# Replacements in an antibody Fv directed at a YlxR family protein

The target is a YlxR family protein from Candidatus Fimimonas.

Target sequence: MKNKIPQRMCVSCRNMFPKNQLVRLVATESGVKVDGTGKMSGRGVYLCKNRQCIQRAAKNKGFERAHGFAVTEQLQQELEKLIEK

Starting Fv, numbered sequentially along each chain: VH: DVQLQESGPSLVKPSQTLSLTCSVTGDSISRGVWSWIRKFPGNRLEYMGYVNFGGITYYNPSLKSRISITRDTSKNQYYLDLNSVTTEDTATYYCANLAMNYWGQGTLVTVSA VL: DIVLTQSPATLSVTPGNSVSLSCRASQSVLSFVHWYQQKSHESPRLLIKAFGVRASGIPSRFSGSGSGTDFTLSINSVETEDFGMYFCQQGLDDPFTFGGGTKLEIK

Backbone model:
Amino acid sequence: MKNKIPQRMCVSCRNMFPKNQLVRLVATESGVKVDGTGKMSGRGVYLCKNRQCIQRAAKNKGFERAHGFAVTEQLQQELEKLIEK
Amino acid sequence: DVQLQESGPSLVKPSQTLSLTCSVTGDSISRGVWSWIRKFPGNRLEYMGYVNFGGITYYNPSLKSRISITRDTSKNQYYLDLNSVTTEDTATYYCANLAMNYWGQGTLVTVSA
Amino acid sequence: DIVLTQSPATLSVTPGNSVSLSCRASQSVLSFVHWYQQKSHESPRLLIKAFGVRASGIPSRFSGSGSGTDFTLSINSVETEDFGMYFCQQGLDDPFTFGGGTKLEIK
């Protein structure tokens, strides 16, 4: 997409951001992965690079039911390493 | 734009099943998460539950034995069934998406003998 | 369930004045409080999303603030179209819960 970056909603805060400012999580056959390229196939959700949005994704009891995968403790730690101070 | 509209009876007798339809236009229900919310007399709102893009449901524990949410993707509709109603189920019922930025107009359902 | 307590229950105001509506959660909801307006015979309208971000089409006189357990909706220079009910809602965890509402009415 030349000159236009699509907007996506952060699943935790419901705010819209340019896609390149978000982290994409993708459910795969081998589990959930951080999609660093934006090119992975599968259903994905987007999160702000924000500790609270990541915490909400991990703490929300219904997240897996609503979105089809869980934000495990390991995945949460991986996501938090992506946060800039 | 996404539009939601509730339909169904306005009067239901105690012990019967309350059944409502939400018709969605402007988006496919197979791509989202779709909710039911109700507002009691006295302005108390209660989140009832949802159905997701894969047909998986969540029900508020306060209702879990009586509530069923289903969908028909070919009609782009989803449904609420609430069993064994009492007068305490009198409320305005709304459909909404999970983000609750799109709401239906609401339908008042009165439960009365 | 996370309980949200709104105060005051009713707030009388002369148009042109500013008001603040309170929402207090029984436990931390981080910044995940949303605000809705509901006028008579209308469905709820999303005003403010998490982090105090206005929803699309909401006038700048509406603002949200707070985190943790204490949240505020501020309306700067209330207009006659603003009278009605205001609800907060926590979006941290299931079941999502709403406050009991604040009625904003003309003084």
């Amino acid at each position: 997409m030349k000159n236009k970056i699509p907007q996506r909603m952060c699943v935790s805060c419901r705010n819209m951001f340019p896609k390149n400012q978000l982290v994409r999580l993708v459910a795969t056959e081998s589990g959930v992965k951080v999609d660093g390229t934006g090119k992975m196939s599968g259903r994905g959700v987007y999160l702000c690079k924000n500790r609270q949005c990541i915490q909400r994704a991990a703490k929300n009891k219904g997240f897996e039911r609503a979105h089809g995968f869980a934000v495990t403790e390991q995945l949460q730690q991986e996501l938090e390493k992506l946060i800039e101070k | 734009d996404v539009q939601l509209q509730e339909s169904g009876p306005s009067l239901v007798k105690p012990s019967q099943t309350l059944s409502l339809t939400c018709s969605v236009t402007g988006d496919s229900i197979s791509r989202g998460v779709w909710s039911w919310i109700r507002k009691f007399p006295g302005n108390r709102l209660e989140y009832m539950g949802y159905v997701n893009f894969g047909g998986i449901t969540y029900y508020n524990p306060s209702l879990k034995s009586r509530i069923s949410i289903t969908r028909d993707t070919s009609k782009n509709q989803y449904y609420l069934d609430l069993n064994s109603v009492t007068t305490e189920d009198t409320a305005t019922y709304y459909c909404a998406n999970l983000a609750m930025n799109y709401w239906g107009q609401g339908t008042l359902v009165t439960v009365s003998a | 369930d996370i309980v949200l307590t709104q105060s005051p229950a009713t707030l009388s105001v002369t148009p042109g004045n500013s008001v603040s509506l309170s929402c207090r959660a029984s436990q931390s909801v981080l910044s995940f409080v949303h605000w809705y307006q509901q006028k008579s015979h209308e469905s709820p309208r999303l005003l403010i999303k998490a982090f105090g971000v206005r929803a699309s089409g909401i006038p700048s006189r509406f603002s949200g603030s707070g985190s943790g357990t204490d949240f505020t909706l501020s309306i700067n220079s209330v207009e006659t179209e603003d009278f009605g009910m205001y609800f907060c809602q926590q979006g941290l965890d299931d079941p999502f819960t709403f406050g009991g509402g604040t009625k904003l009415e003309i003084k």

Every structure and outcome here is a computed prediction, not a laboratory measurement.

## Trial 1: heavy Y50 to S and light F51 to S

Replacing Y with S at heavy position 50 and F with S at light position 51 is predicted to compromise binding severely. In the starting design, heavy Y50 packs against target A66 and hydrogen-bonds to its backbone, while light F51 covers target C13, N50, Q52 and C53. The variant cannot be placed reliably, so the loss of aromatic packing is only a plausible cause. The starting design remains the reference, the best design so far.

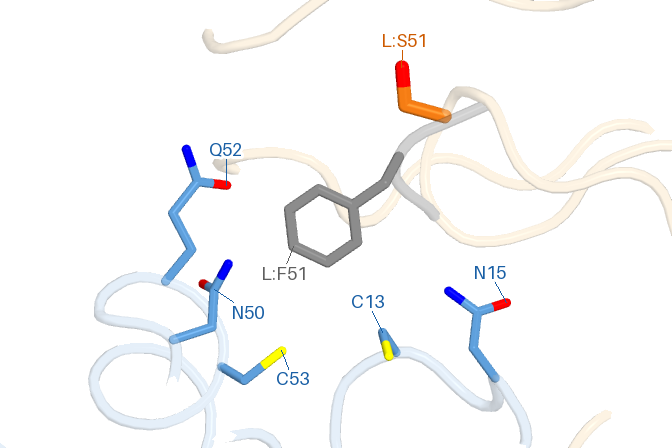
Light F51 (gray) to S (orange), overlaid on the earlier pose, with target C13, N15, N50, Q52 and C53 in blue. Here and below, any dashes link polar atoms that lie close in one sampled model; the discussion ignores those that don't recur across predictions.

## Trial 2: light D94 to E

The variant with D to E at light position 94 is predicted to enhance affinity. The aspartate only grazes target N60 and G62, whereas the glutamate hydrogen-bonds to N60. Since the charge is unchanged, the extra methylene probably supplies the necessary reach. This variant becomes the reference.

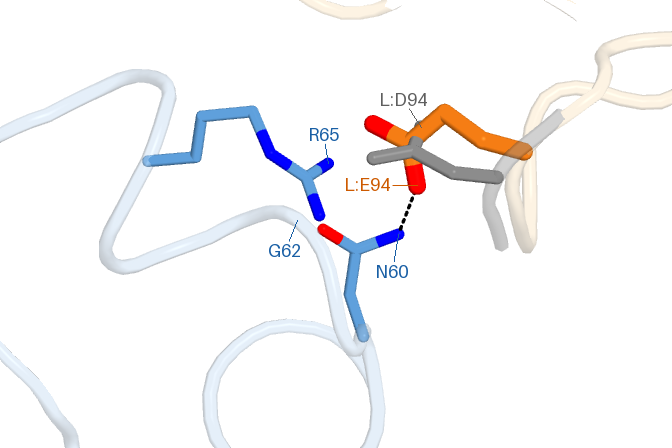
Light D94 to E, with target N60, G62 and R65.

## Trial 3: light L30 to E

The computed outcome of L to E at light position 30 is a less stable complex. The leucine brushes target Q52 and Q55, and the glutamate brushes only Q52. Elsewhere, light E94 gains a salt bridge to target R65. These contacts do not explain the decline, and the reference keeps leucine.

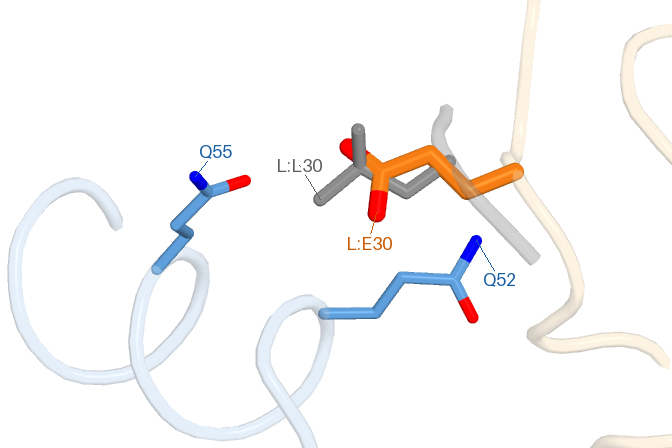
Light L30 to E, with target Q52 and Q55.

## Trial 4: heavy I56 to L and light G91 to A

In the prediction, I to L at heavy position 56 with G to A at light position 91 appears roughly neutral. Heavy L56 loses most of the isoleucine's packing against target R65. Light A91 keeps the hydrogen bond to target R56, which comes from the binder's backbone and needs no particular side chain. Neither replacement is carried forward.

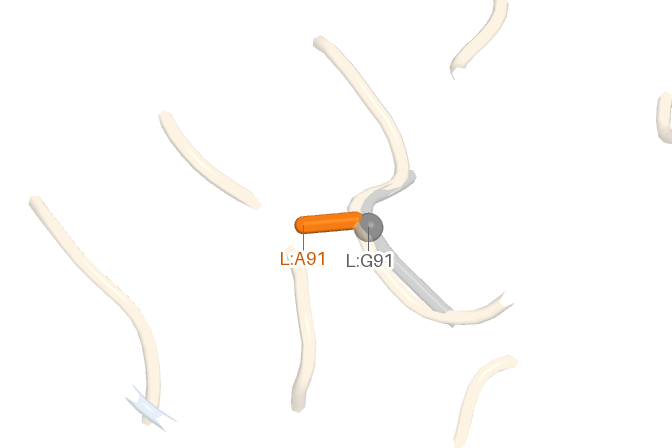
Light G91 to A, with no target residue near enough to be drawn.

## Trial 5: light K49 to W

The variant with K to W at light position 49 is modelled as roughly preserving affinity. This framework lysine rests against target N15 and hydrogen-bonds to it. Tryptophan gives up that bond but packs against target R14 and N15, and the backbone of light L92 gains a bond to target R56. Gains and losses may cancel, and the reference stands.

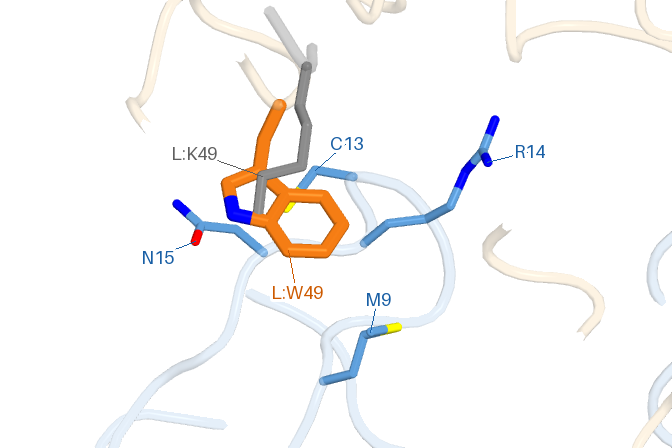
Light K49 to W, with target M9, C13, R14 and N15.

## Trial 6: light F51 to W and light L92 to I

Together, F to W at light position 51 and L to I at light position 92 are expected to destabilize the complex. The larger ring keeps target C13 and Q52 but exchanges C53 for N50. Light I92 retains the leucine's contacts with target R56 and N60 and adds a backbone bond to R56, while heavy A99 loses its packing against target R14. Either new shape could shift the fit, and both are discarded.

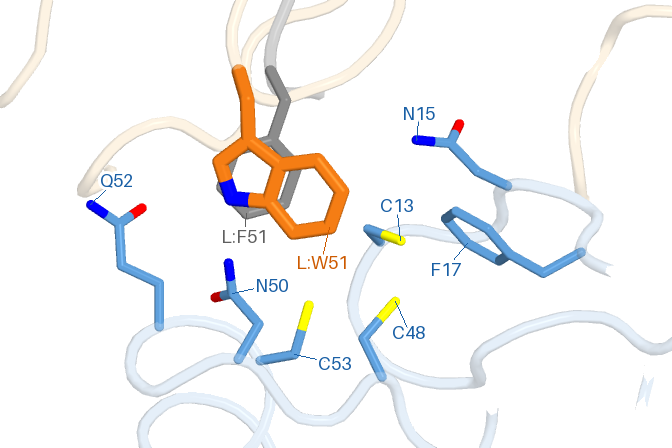
Light F51 to W, with target residues including C13, N50, Q52 and C53.

## Trial 7: heavy Y50 to Q and light D93 to P

As modelled, Y to Q at heavy position 50 with D to P at light position 93 weakens binding greatly. Heavy Y50 leans on target R65 in the current reference, whereas glutamine scarcely reaches target A66. Proline loses the hydrogen bond from light D93 to target N60 and may also constrain CDR-L3. A new salt bridge between light E94 and target R65 seems insufficient compensation, and the reference is retained.

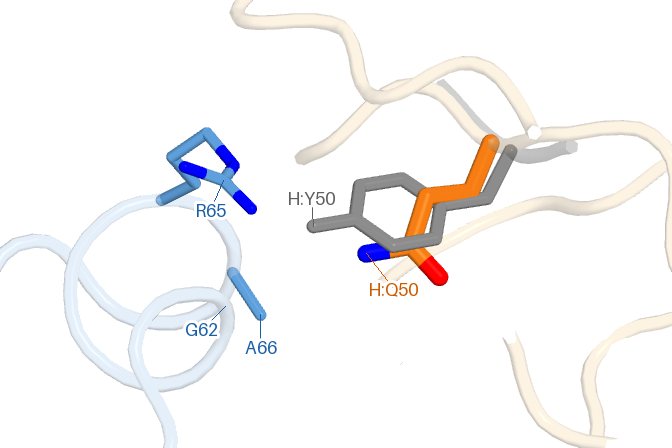
Heavy Y50 to Q, with target G62, R65 and A66.

## Trial 8: heavy Y50 to V and light L92 to H

The variant with Y to V at heavy position 50 and L to H at light position 92 has far lower predicted affinity. In the reference, heavy Y50 lies against target R65, and light L92 lies along target R56 while its backbone bonds to target N60. Valine may be too short to stand in for the ring, but no dependable pose emerges to test this. The pair is dropped.

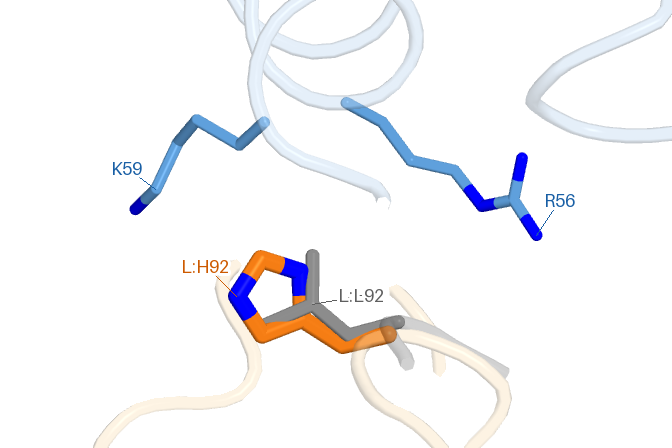
Light L92 to H, overlaid on the earlier pose, with target R56 and K59.

## Trial 9: heavy Y50 to I and light A50 to Y

The computed outcome of Y to I at heavy position 50 and A to Y at light position 50 is a much less stable complex. The original residues pack against target R65 and C13, respectively. The variant's contacts are uncertain, but it may leave a gap at the first site and crowd the second. The reference is unchanged.

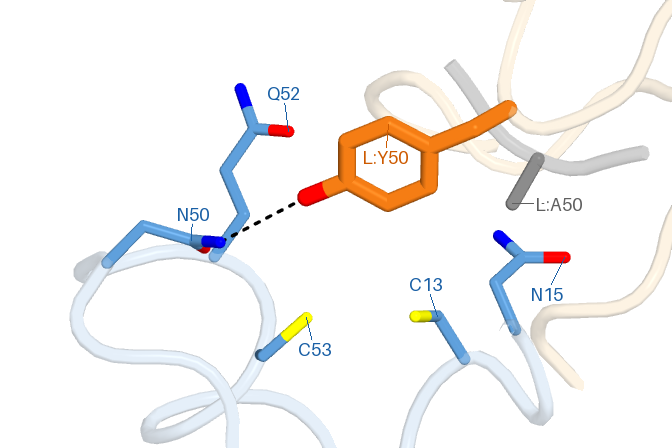
Light A50 to Y, with target C13, N15, N50, Q52 and C53.

## Trial 10: light A50 to F and light D93 to Y

Combining A to F at light position 50 with D to Y at light position 93 is predicted to impair binding sharply. In the reference, light A50 sits against target C13 and light D93 hydrogen-bonds to target N60; the variant has no trustworthy placement. This second decline with a ring at light position 50 suggests limited room, although neither trial isolates that replacement. The pair is not kept.

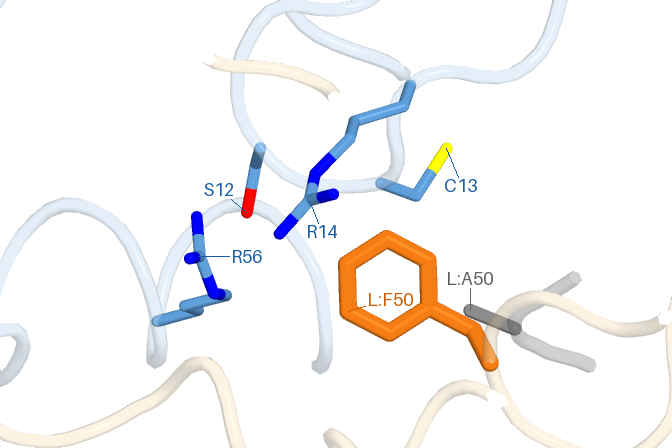
Light A50 to F, with target S12, C13, R14 and R56.

## Trial 11: light F51 to L

The variant with F to L at light position 51 has about the same predicted affinity as the reference. Phenylalanine covers target C13, Q52 and C53, while leucine holds only C13. Hydrophobic contact with that cysteine may therefore supply much of what this position contributes. The reference keeps phenylalanine.

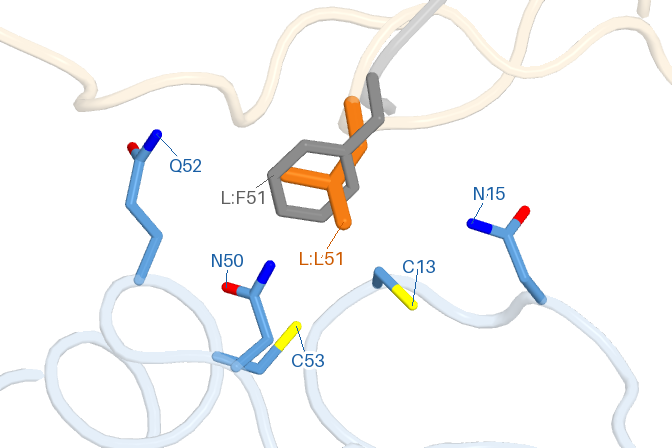
Light F51 to L, with target C13, N15, N50, Q52 and C53.

## Trial 12: light G91 to D

The modelled effect of G to D at light position 91 is to stabilize the complex. Aspartate preserves the backbone hydrogen bond to target R56 and adds salt bridges to target R14 and R56. Light E94 also gains a salt bridge to target R65, while light D93 loses its bond to target N60. Alanine here brings no evident gain in its paired trial, so the benefit probably comes from a negative charge between the arginines. This variant becomes the reference.

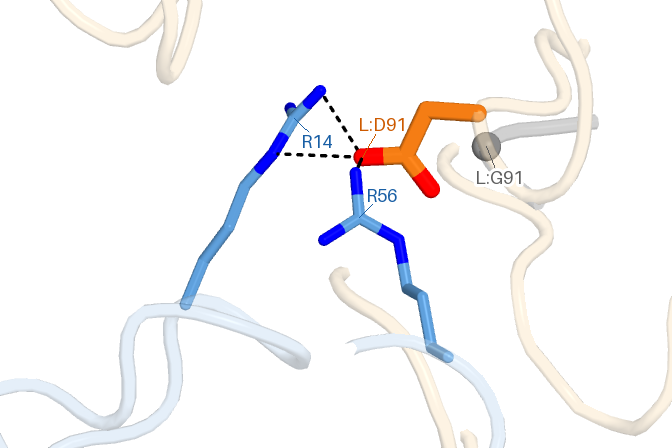
Light G91 to D, with target R14 and R56.

## Trial 13: heavy Y50 to M and light K49 to Q

In the prediction, Y to M at heavy position 50 with K to Q at light position 49 appears to compromise binding. Methionine keeps the tyrosine's packing against target R65 and A66 but lacks its hydrogen bond to the A66 backbone. Light Q49 still bonds to the backbone of target R14 and adds a bond to target N15, but loses the lysine's packing against both.

Heavy L98 gains contact with target R14, yet heavy A99 loses its bond to that arginine and light H34 its packing. Heavy N52 also loses its bond to target A66. The decline may reflect this dispersed loosening, and the reference stands.

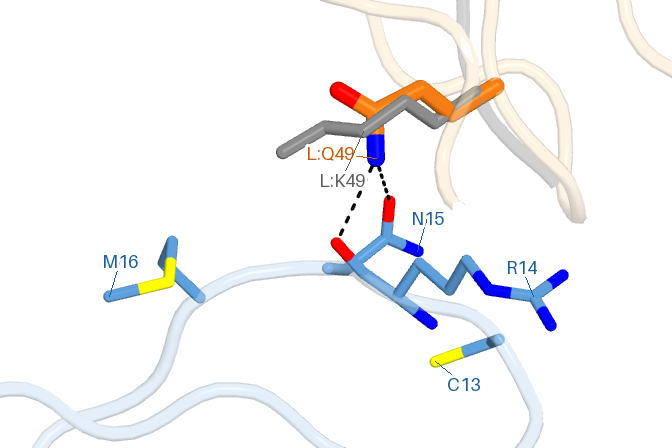
Light K49 to Q, with target C13, R14, N15 and M16.

## Trial 14: light H34 to E

The variant with H to E at light position 34 is expected to leave affinity about unchanged. Histidine packs against target R14, but glutamate makes no lasting target contact despite its complementary charge. Heavy L98 gains contact with target R14 as heavy A99 loses it, and light F32 loses contact with target S12. The contacts do not explain why these losses cost so little. Histidine stays in the reference.

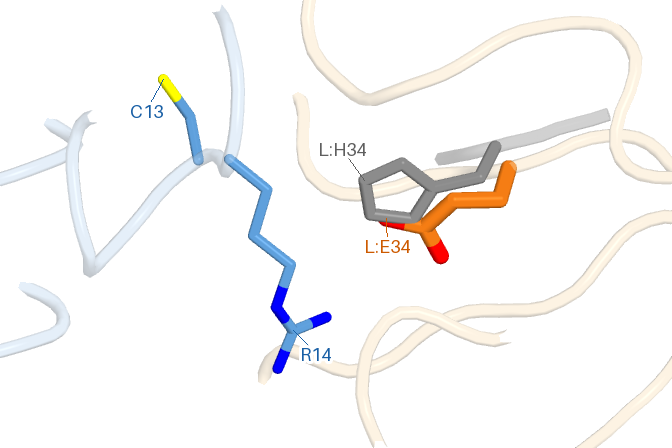
Light H34 to E, with target C13 and R14.

## Trial 15: heavy A99 to E and light L92 to Y

The computed outcome of A to E at heavy position 99 and L to Y at light position 92 is a more stable complex. Heavy E99 still packs against target R14 and now hydrogen-bonds to target H67, while the backbone bond to R14 passes to heavy L98. Light Y92 keeps the packing against target R56 and adds a backbone bond to target N60.

Elsewhere, heavy V33 meets target A66, and light H34 replaces light Y36 in hydrogen-bonding to target R14. Light F32 and K49 lose packing against target S12 and R14, respectively. The new polar contacts may account for the gain, but neither replacement can be credited alone. Both enter the reference.

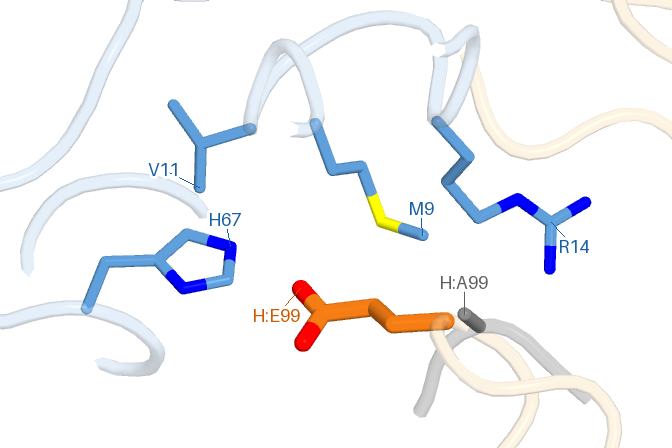
Heavy A99 to E, with target M9, V11, R14 and H67.

## The design with light D91, Y92 and E94 and heavy E99

The best design overall carries G to D at light position 91, L to Y at light position 92, D to E at light position 94 and A to E at heavy position 99. Its interface is modelled with confidence, and its predicted binding is far better than that of the starting design.

Final Fv: VH: DVQLQESGPSLVKPSQTLSLTCSVTGDSISRGVWSWIRKFPGNRLEYMGYVNFGGITYYNPSLKSRISITRDTSKNQYYLDLNSVTTEDTATYYCANLEMNYWGQGTLVTVSA VL: DIVLTQSPATLSVTPGNSVSLSCRASQSVLSFVHWYQQKSHESPRLLIKAFGVRASGIPSRFSGSGSGTDFTLSINSVETEDFGMYFCQQDYDEPFTFGGGTKLEIK

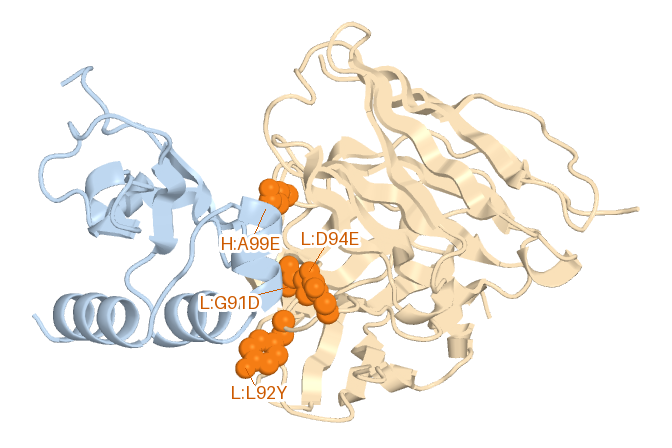
The whole final complex, with the target pale blue, the binder pale orange and the side chains that differ from the start as orange spheres.

## What the target wants from a binder

The predictions favor acidic side chains that reach specific partners: aspartate at light position 91 between target R14 and R56, and glutamate at light position 94 near target N60 and R65. They also favor, as a pair, heavy E99 bonding to target H67 and light Y92 lying against target R56. Negative charge alone appears insufficient, since glutamate is neutral at light position 34 and unfavorable at light position 30.

Aromatic packing surrounds these charges in the favored design. Heavy Y50, F53 and Y58 together cover target R43 and R65 to H67, supported by hydrogen bonds from heavy N52. Light F32 and F51 cover target C13, Q52 and C53, and leucine is tolerated at light position 51.

The predictions argue against replacing heavy Y50, placing a large ring at light position 50, or putting proline or tyrosine at light position 93, although each warning rests only on paired replacements. Overall, they favor keeping the packed surfaces intact and adding carboxylates where a target partner is within reach.